A Helical Minibinder for CcgAII

Our starting design is a minibinder of 70 residues that lays its first helix across the CcgAII protein of Enterobacterales, with a second helix alongside.

The target sequence is: MLEHKFKTVRELKDALNECPDDAEIDISELPNNISRHGLTTVFDGKKVLICEYHDYEIINKYRNIFSELSKTEQSRCGCVYEMYQRNLSTAIDGYLSELTQEDKRKVIQLARAEFDYISPEEITEAIRQNQEDGYCSHGLDPNCCPLGCGDI

The starting binder is: SIGVIKRLERKIGFLERGMDYVQGLYDAEMISPSRADERLKSYLRDYRRLERKLEEARREHAREMIELAQ

The two are predicted to dock like this:
Amino acid sequence: MLEHKFKTVRELKDALNECPDDAEIDISELPNNISRHGLTTVFDGKKVLICEYHDYEIINKYRNIFSELSKTEQSRCGCVYEMYQRNLSTAIDGYLSELTQEDKRKVIQLARAEFDYISPEEITEAIRQNQEDGYCSHGLDPNCCPLGCGDI
Amino acid sequence: SIGVIKRLERKIGFLERGMDYVQGLYDAEMISPSRADERLKSYLRDYRRLERKLEEARREHAREMIELAQ
């Protein structure tokens, strides 16, 4: 990805000169008041996104963090998807608590779109629903659960 | 959406690992043939169900992309 901060028309022209003339343009949600951190272009090889630089920084930071958490949990949880999803979502919750409400909203959107995030309330409901349907808390037939839920 | 597709692909990957685990128990003589067959049949049923959902999600995403290109 190519990324260029800009505040002036000249800086924007310079950023766009590195992009194909037929690249599509998209604009992220912008506040009514202009950002305290300026704007940036981000080119992914197909599309130029114009957004607040702070938003780009935040999303990149947490995408990298959550990617490492995801790799760890895929390794740890073996063959049980629900353990992966719950463990990853719980770890993500720890990072959400340190964010402002505005940044939290954007990072939740990232987590749901790319990292299978579910809230604590959704986890509780999933466990309840599995029990009603005769499944173990991991969403499997208890006799087939690798964690031995049917051996109790 | 791409998020739904990614989640379904990940779920299928975990099911594949589950089937490999049962095969490993069978190969090591740590599970009876009938118990292994029962477990594998359950995994295969879920696998087919998720494959159908994934194909539906891919078709819906492809349709969305065609509409955005108009």

On the binder's first helix, Phe14 rests against target Gly78 through Tyr81 and Tyr84. Binder Arg7 and Arg10 meet target Asp116, while binder Arg17 hydrogen-bonds to the target's backbone. The second helix reaches target Asn143 and Cys144.

All structures here come from a model, and every effect on binding is predicted from them, not measured. Each trial mutates the best design so far, which we call the template.

We begin with arginine in place of Lys11 and lysine in place of Arg17, and the predicted association seems to hold. Arg11 adds a salt bridge to target Glu82, but Lys17 lacks arginine's hydrogen bonds to the backbone of target Gln74 and Gly78. Gain and loss may cancel, and the template stays.

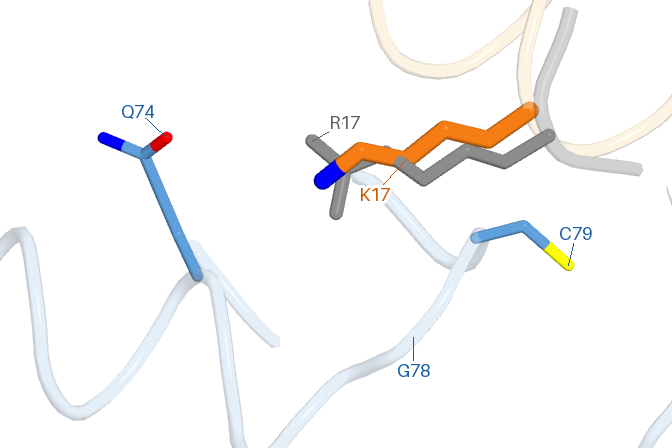
Lysine in place of Arg17 near target Gln74, Gly78 and Cys79, with the old side chain gray, the new orange and the target blue. Dashes in these pictures mark polar contacts in a single prediction; a bond that most other predictions lack is treated as absent in the text.

Under leucine in place of Arg7, tyrosine in place of Phe14 and glutamine in place of Arg17, predicted binding is far worse. Contacts with target Asp116 and the Gly78 loop are put at risk together, and the model cannot place the binder reliably, so we cannot apportion blame.

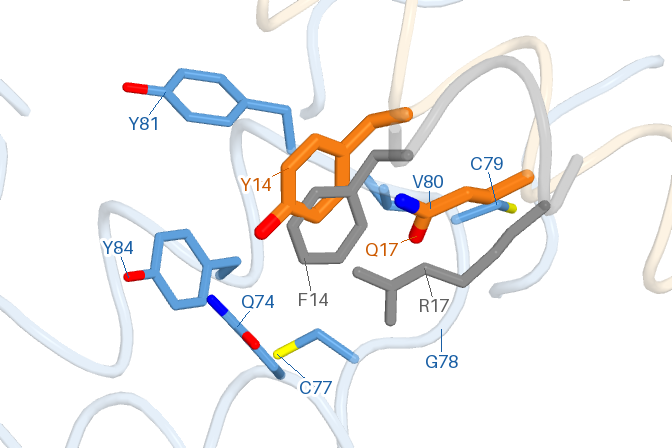
Tyrosine in place of Phe14 and glutamine in place of Arg17, near target Gly78 and Tyr81.

Next we examine arginine in place of both Val4 and Lys11. Computed binding is essentially unaffected. Position 4 makes no lasting contact either way, and Arg11 again pairs with target Glu82, suggesting that this salt bridge is worth little.

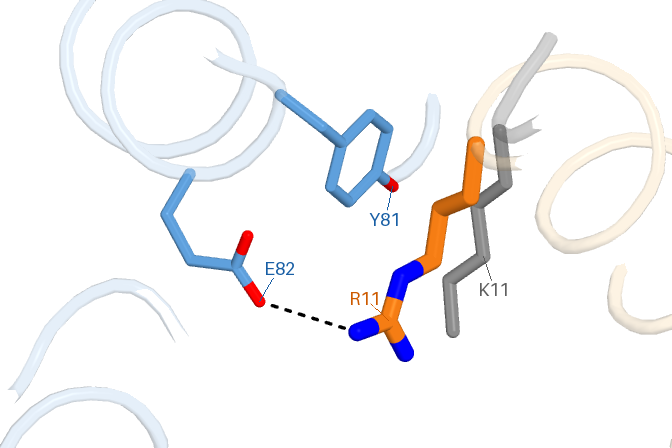
Arginine in place of Lys11, near target Tyr81 and Glu82.

Here is the call for glutamine in place of Gly3, arginine in place of Lys11 and aspartate in place of Ala36: predicted binding is sharply up. Where glycine only grazed the target, Gln3 lies against its Arg63 and Glu114. The binder shifts, and its Arg7 gains a hydrogen bond to the backbone of target Ala113. Binder Arg11 takes over from Arg10 in pairing with target Asp116, while Asp36 of the binder finds no regular partner. Since Arg11 brought no clear gain earlier, Gln3 and the shift are plausible causes, though nothing isolates them. All three mutations enter the template.

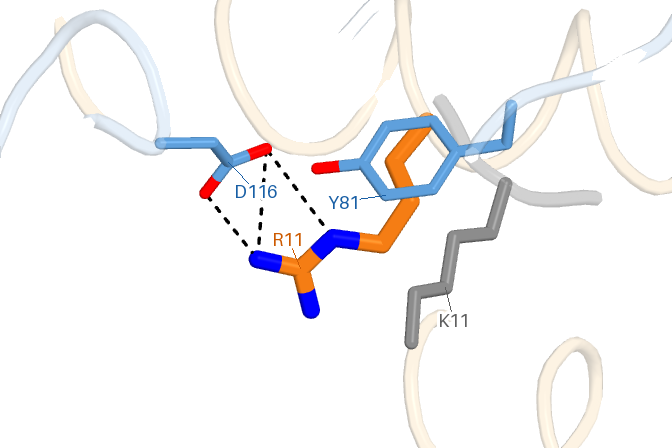
Arginine in place of Lys11, near target Tyr81 and Asp116.

With valine in place of Arg7 and isoleucine in place of Asp46, the modelled association seems to deteriorate greatly. Valine keeps neither the salt bridge to target Asp116 nor the backbone bond to Ala113. Ile46 touches more of the target than aspartate did, but binder Arg45 loses its pairing with target Asp141. The added packing apparently cannot replace these polar contacts.

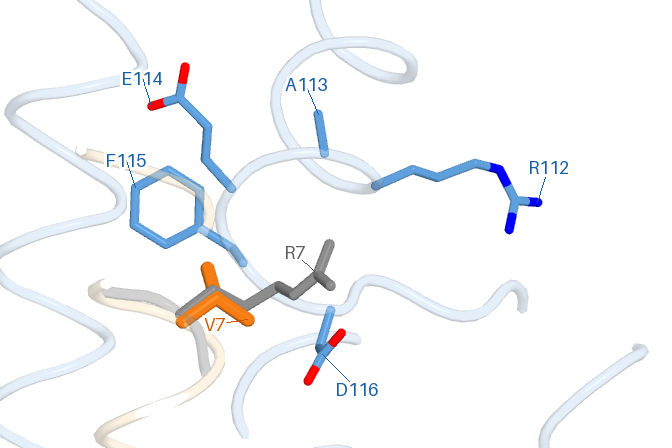
Valine in place of Arg7, near target Ala113 and Asp116.

Under tyrosine in place of Arg10 and phenylalanine in place of Arg11, predicted binding is much worse, with no dependable placement. In the template, Arg10 hydrogen-bonds to target Tyr84 and the Glu114 backbone, and Arg11 pairs with target Asp116. Stiff, neutral rings probably cannot reproduce that network.

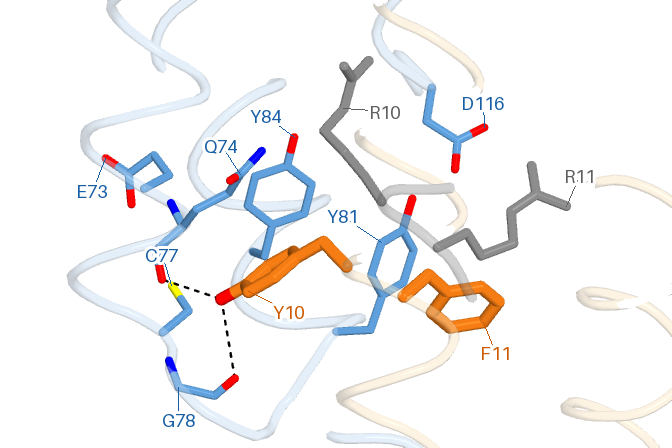
Tyrosine in place of Arg10 and phenylalanine in place of Arg11, near target Tyr81 and Tyr84.

Now consider tyrosine in place of Phe14 and phenylalanine in place of Tyr21. Computed binding is greatly diminished. Both rings keep their neighbours, and Tyr14 even adds a hydrogen bond to the backbone of target Cys77, so the contacts do not explain this. Burying a hydroxyl may cost more than the bond returns.

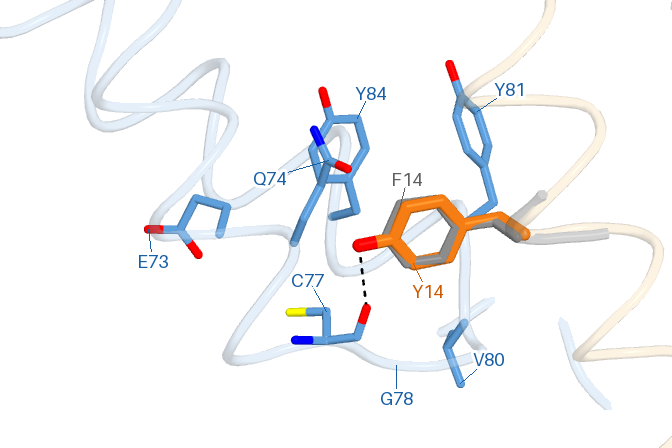
Tyrosine in place of Phe14, near target Cys77, Tyr81 and Tyr84.

For tyrosine in place of Arg7 and tryptophan in place of Arg17, predicted binding is far down. The arginines bonded to the target backbone at Ala113 and Gly78, respectively. Bulky aromatics may fit those spots poorly, though the variant's position is too uncertain to tell.

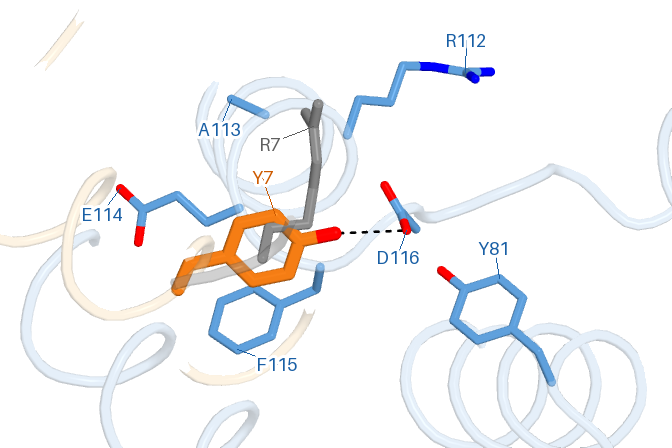
Tyrosine in place of Arg7, near target Ala113 and Asp116.

With tyrosine in place of Arg7, threonine in place of Phe14 and asparagine in place of Arg45, the predicted association seems to weaken severely. No convincing complex emerges. The mutations remove the charges that paired with target Asp116 and Asp141, and threonine is probably too small to fill the phenyl ring's space.

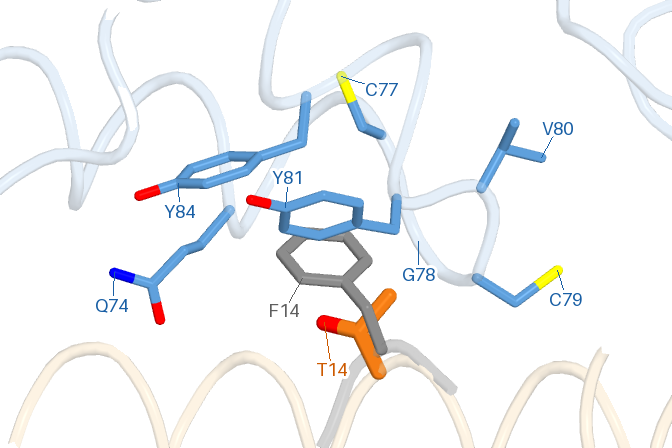
Threonine in place of Phe14, overlaid on the template's pose near target Tyr81 and Tyr84.

Under alanine in place of Arg10 and leucine in place of Arg17, modelled binding is far worse, and the docking is unresolved. Neither new side chain can donate a hydrogen bond, so the links to target Tyr84, Glu114 and Gly78 are the likely loss.

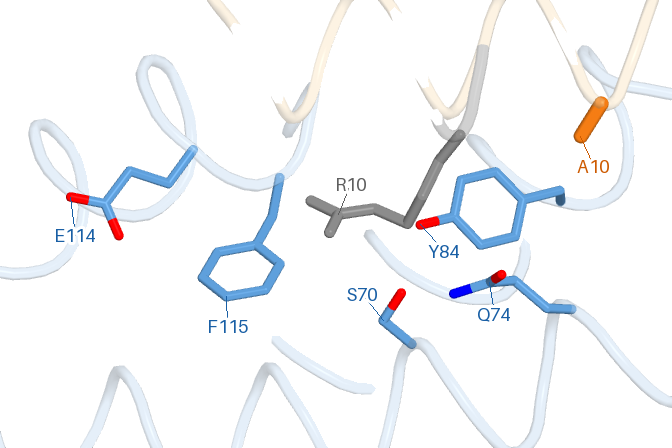
Alanine in place of Arg10, overlaid on the template's pose near target Tyr84 and Glu114.

Here we examine aspartate in place of Arg7, alanine in place of Ser42 and glutamate in place of Arg45. Predicted binding is strongly diminished. Asp7 sets a negative charge beside target Asp116, Ala42 gives up hydrogen bonds to target Asp141 and Asn143, and Glu45 loses hold of the target. Both acidic sites appear to prefer a positive partner.

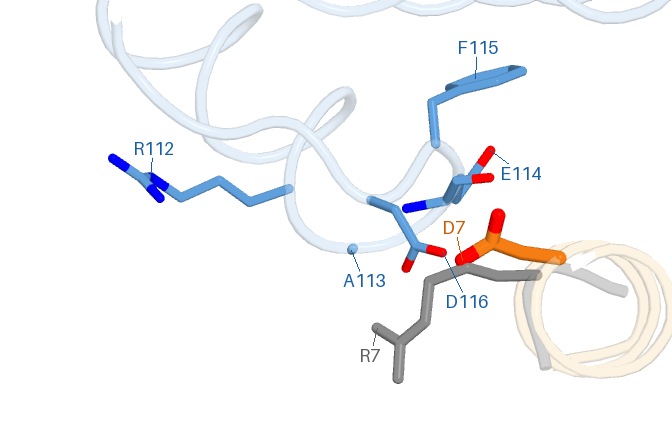
Aspartate in place of Arg7, near target Glu114, Phe115 and Asp116.

The call for glutamate in place of Arg7 and methionine in place of Arg17 is that computed binding falls steeply. There is no trustworthy structure to inspect, but glutamate would presumably repel target Asp116, and methionine cannot donate the bond to target Gly78.

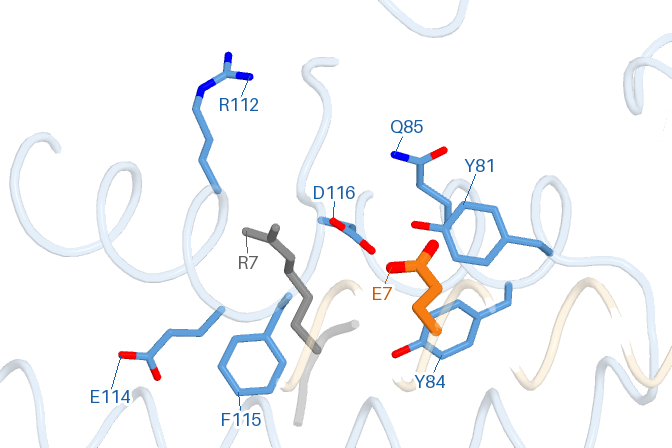
Glutamate in place of Arg7, overlaid on the template's pose near target Glu114 and Asp116.

With tyrosine in place of both Val4 and Arg11, the predicted association seems to deteriorate. Position 4 still only brushes target Ala113. Tyr11 stays against target Tyr81 but drops the salt bridge to Asp116, and binder Arg7 and Ser42 also lose contacts. The cost may be spread over these changes.

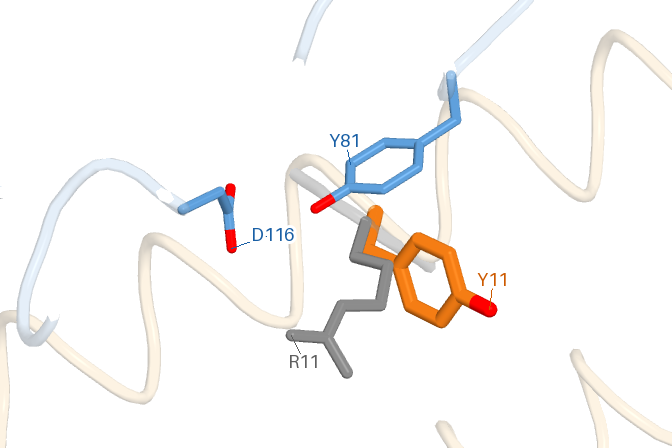
Tyrosine in place of Arg11, near target Tyr81 and Asp116.

Under tyrosine in place of Arg10, glycine in place of Arg11 and methionine in place of Arg17, expected binding is much worse, and the model settles on no clear arrangement. Three charged hydrogen-bond donors leave the binding face, and glycine may also loosen the helix.

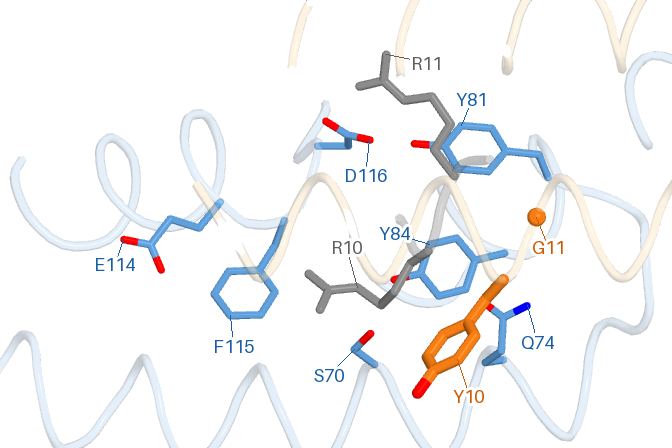
Tyrosine in place of Arg10 and glycine in place of Arg11, near target Tyr81, Tyr84 and Asp116.

Now take tryptophan in place of Phe14 and arginine in place of Lys53. Predicted binding is heavily diminished, and the binder's placement is doubtful. Arginine keeps the charge that paired with target Glu82, so suspicion falls on tryptophan, which may be too large for its site.

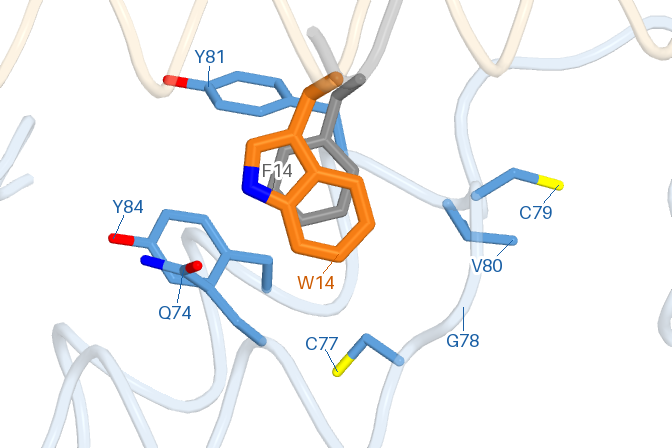
Tryptophan in place of Phe14, near target Gly78, Tyr81 and Tyr84.

For isoleucine in place of Arg7, methionine in place of Arg11 and leucine in place of Phe14, computed binding is far down, with no reliable geometry. Both partners of target Asp116 are gone, and leucine, though hydrophobic, lacks the flat face that probably suits the target's tyrosines.

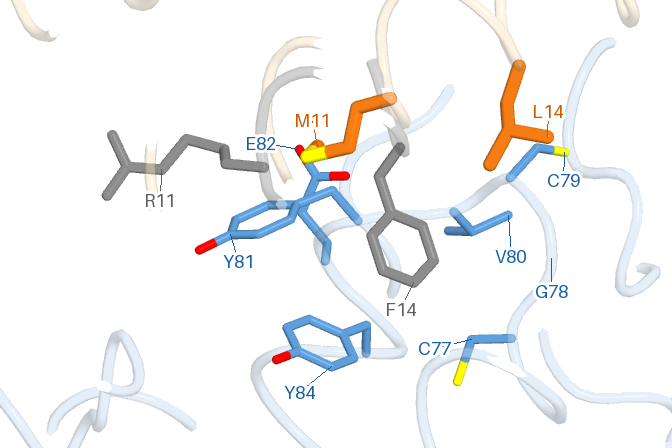
Leucine in place of Phe14 and methionine in place of Arg11, overlaid on the template's pose near target Tyr81 and Tyr84.

With valine in place of Gly18 and phenylalanine in place of Arg45, the modelled association seems to deteriorate badly. Phenylalanine cannot form the salt bridge to target Asp141, and valine, branched close to the backbone, might crowd target Cys79. Without a credible complex, either explanation remains tentative.

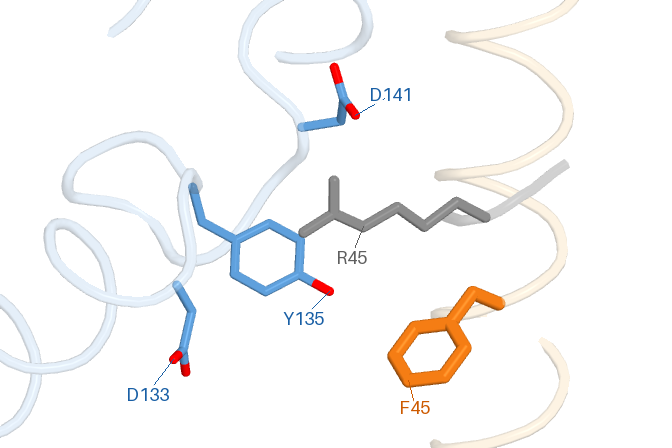
Phenylalanine in place of Arg45, overlaid on the template's pose near target Tyr135 and Asp141.

Under isoleucine in place of Gln3, serine in place of Arg11 and phenylalanine in place of Leu68, predicted binding is far worse. Ile3 meets target Ala113 instead of Arg63 and Glu114, Ser11 loses the pairing with target Asp116, and Phe68 makes no consistent contact. The binder moves, and its Arg7 trades the backbone of target Ala113 for that of Arg112 and Tyr117, perhaps undoing the earlier favorable shift.

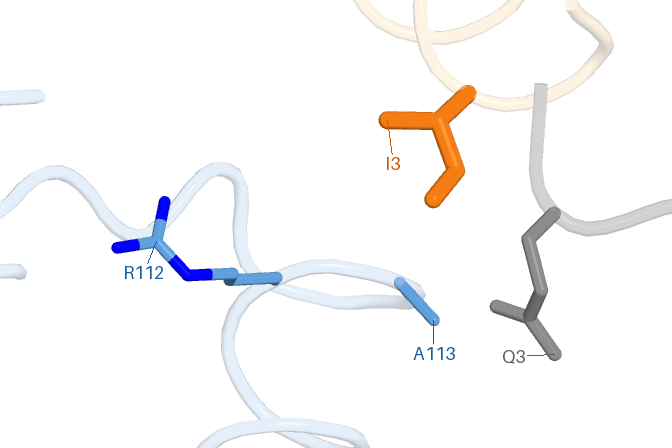
Isoleucine in place of Gln3 near target Arg112 and Ala113, with the template overlaid on the new pose.

Here we examine lysine in place of Arg11 and methionine in place of Gly18. Predicted binding is enhanced. Glycine hardly reached target Cys79, whereas flexible Met18 nestles against the target's hydrophobic Cys79, Leu140 and Pro146. Lys11 stays on target Tyr81 without the Asp116 salt bridge, so that bridge seems dispensable and methionine is the likelier source of the gain. Both mutations are kept.

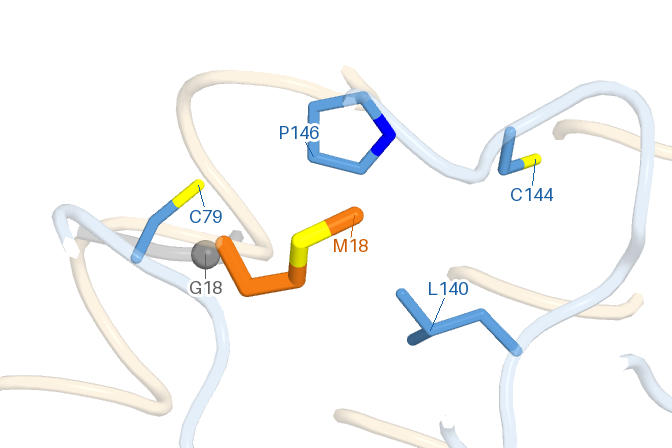
Methionine in place of Gly18, near target Cys79, Leu140 and Pro146.

That gives us the best design overall, predicted to bind far better than the start. It carries Gln3, Met18 and Asp36, with position 11 back to lysine.

Its sequence is: SIQVIKRLERKIGFLERMMDYVQGLYDAEMISPSRDDERLKSYLRDYRRLERKLEEARREHAREMIELAQ

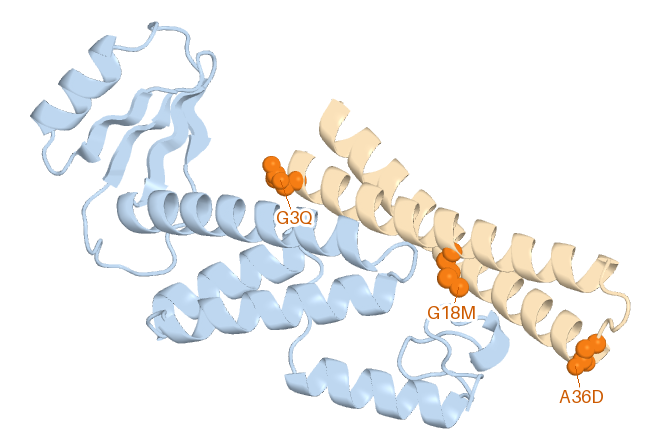
The final complex, with the target pale blue, the binder pale orange and side chains that differ from the start as orange spheres.

So what does this target want? No mutation was tried alone, so these lessons are inferences. The predictions favor phenylalanine at binder position 14, against the target's Gly78 loop and tyrosines. Around it they favor arginines at 7, 10 and 17 that hydrogen-bond to the target's backbone, with Arg7 also pairing with target Asp116, although lysine at 17 is tolerated in one pairing. Position 11 accepts lysine or arginine. The gains accompany side chains added where glycines stood: polar glutamine at 3 and flexible, hydrophobic methionine at 18.

On the second helix, the favored design sets binder Arg45 and Lys53 opposite target Asp141 and Glu82, while binder Tyr43, Asp46 and Arg49 hold the target's stretch from Tyr135 to Cys144. The predictions argue against acidic residues at 7 or 45, against exchanging the interface arginines for hydrophobic or aromatic residues, and against making the side chain at 14 larger, smaller or more polar.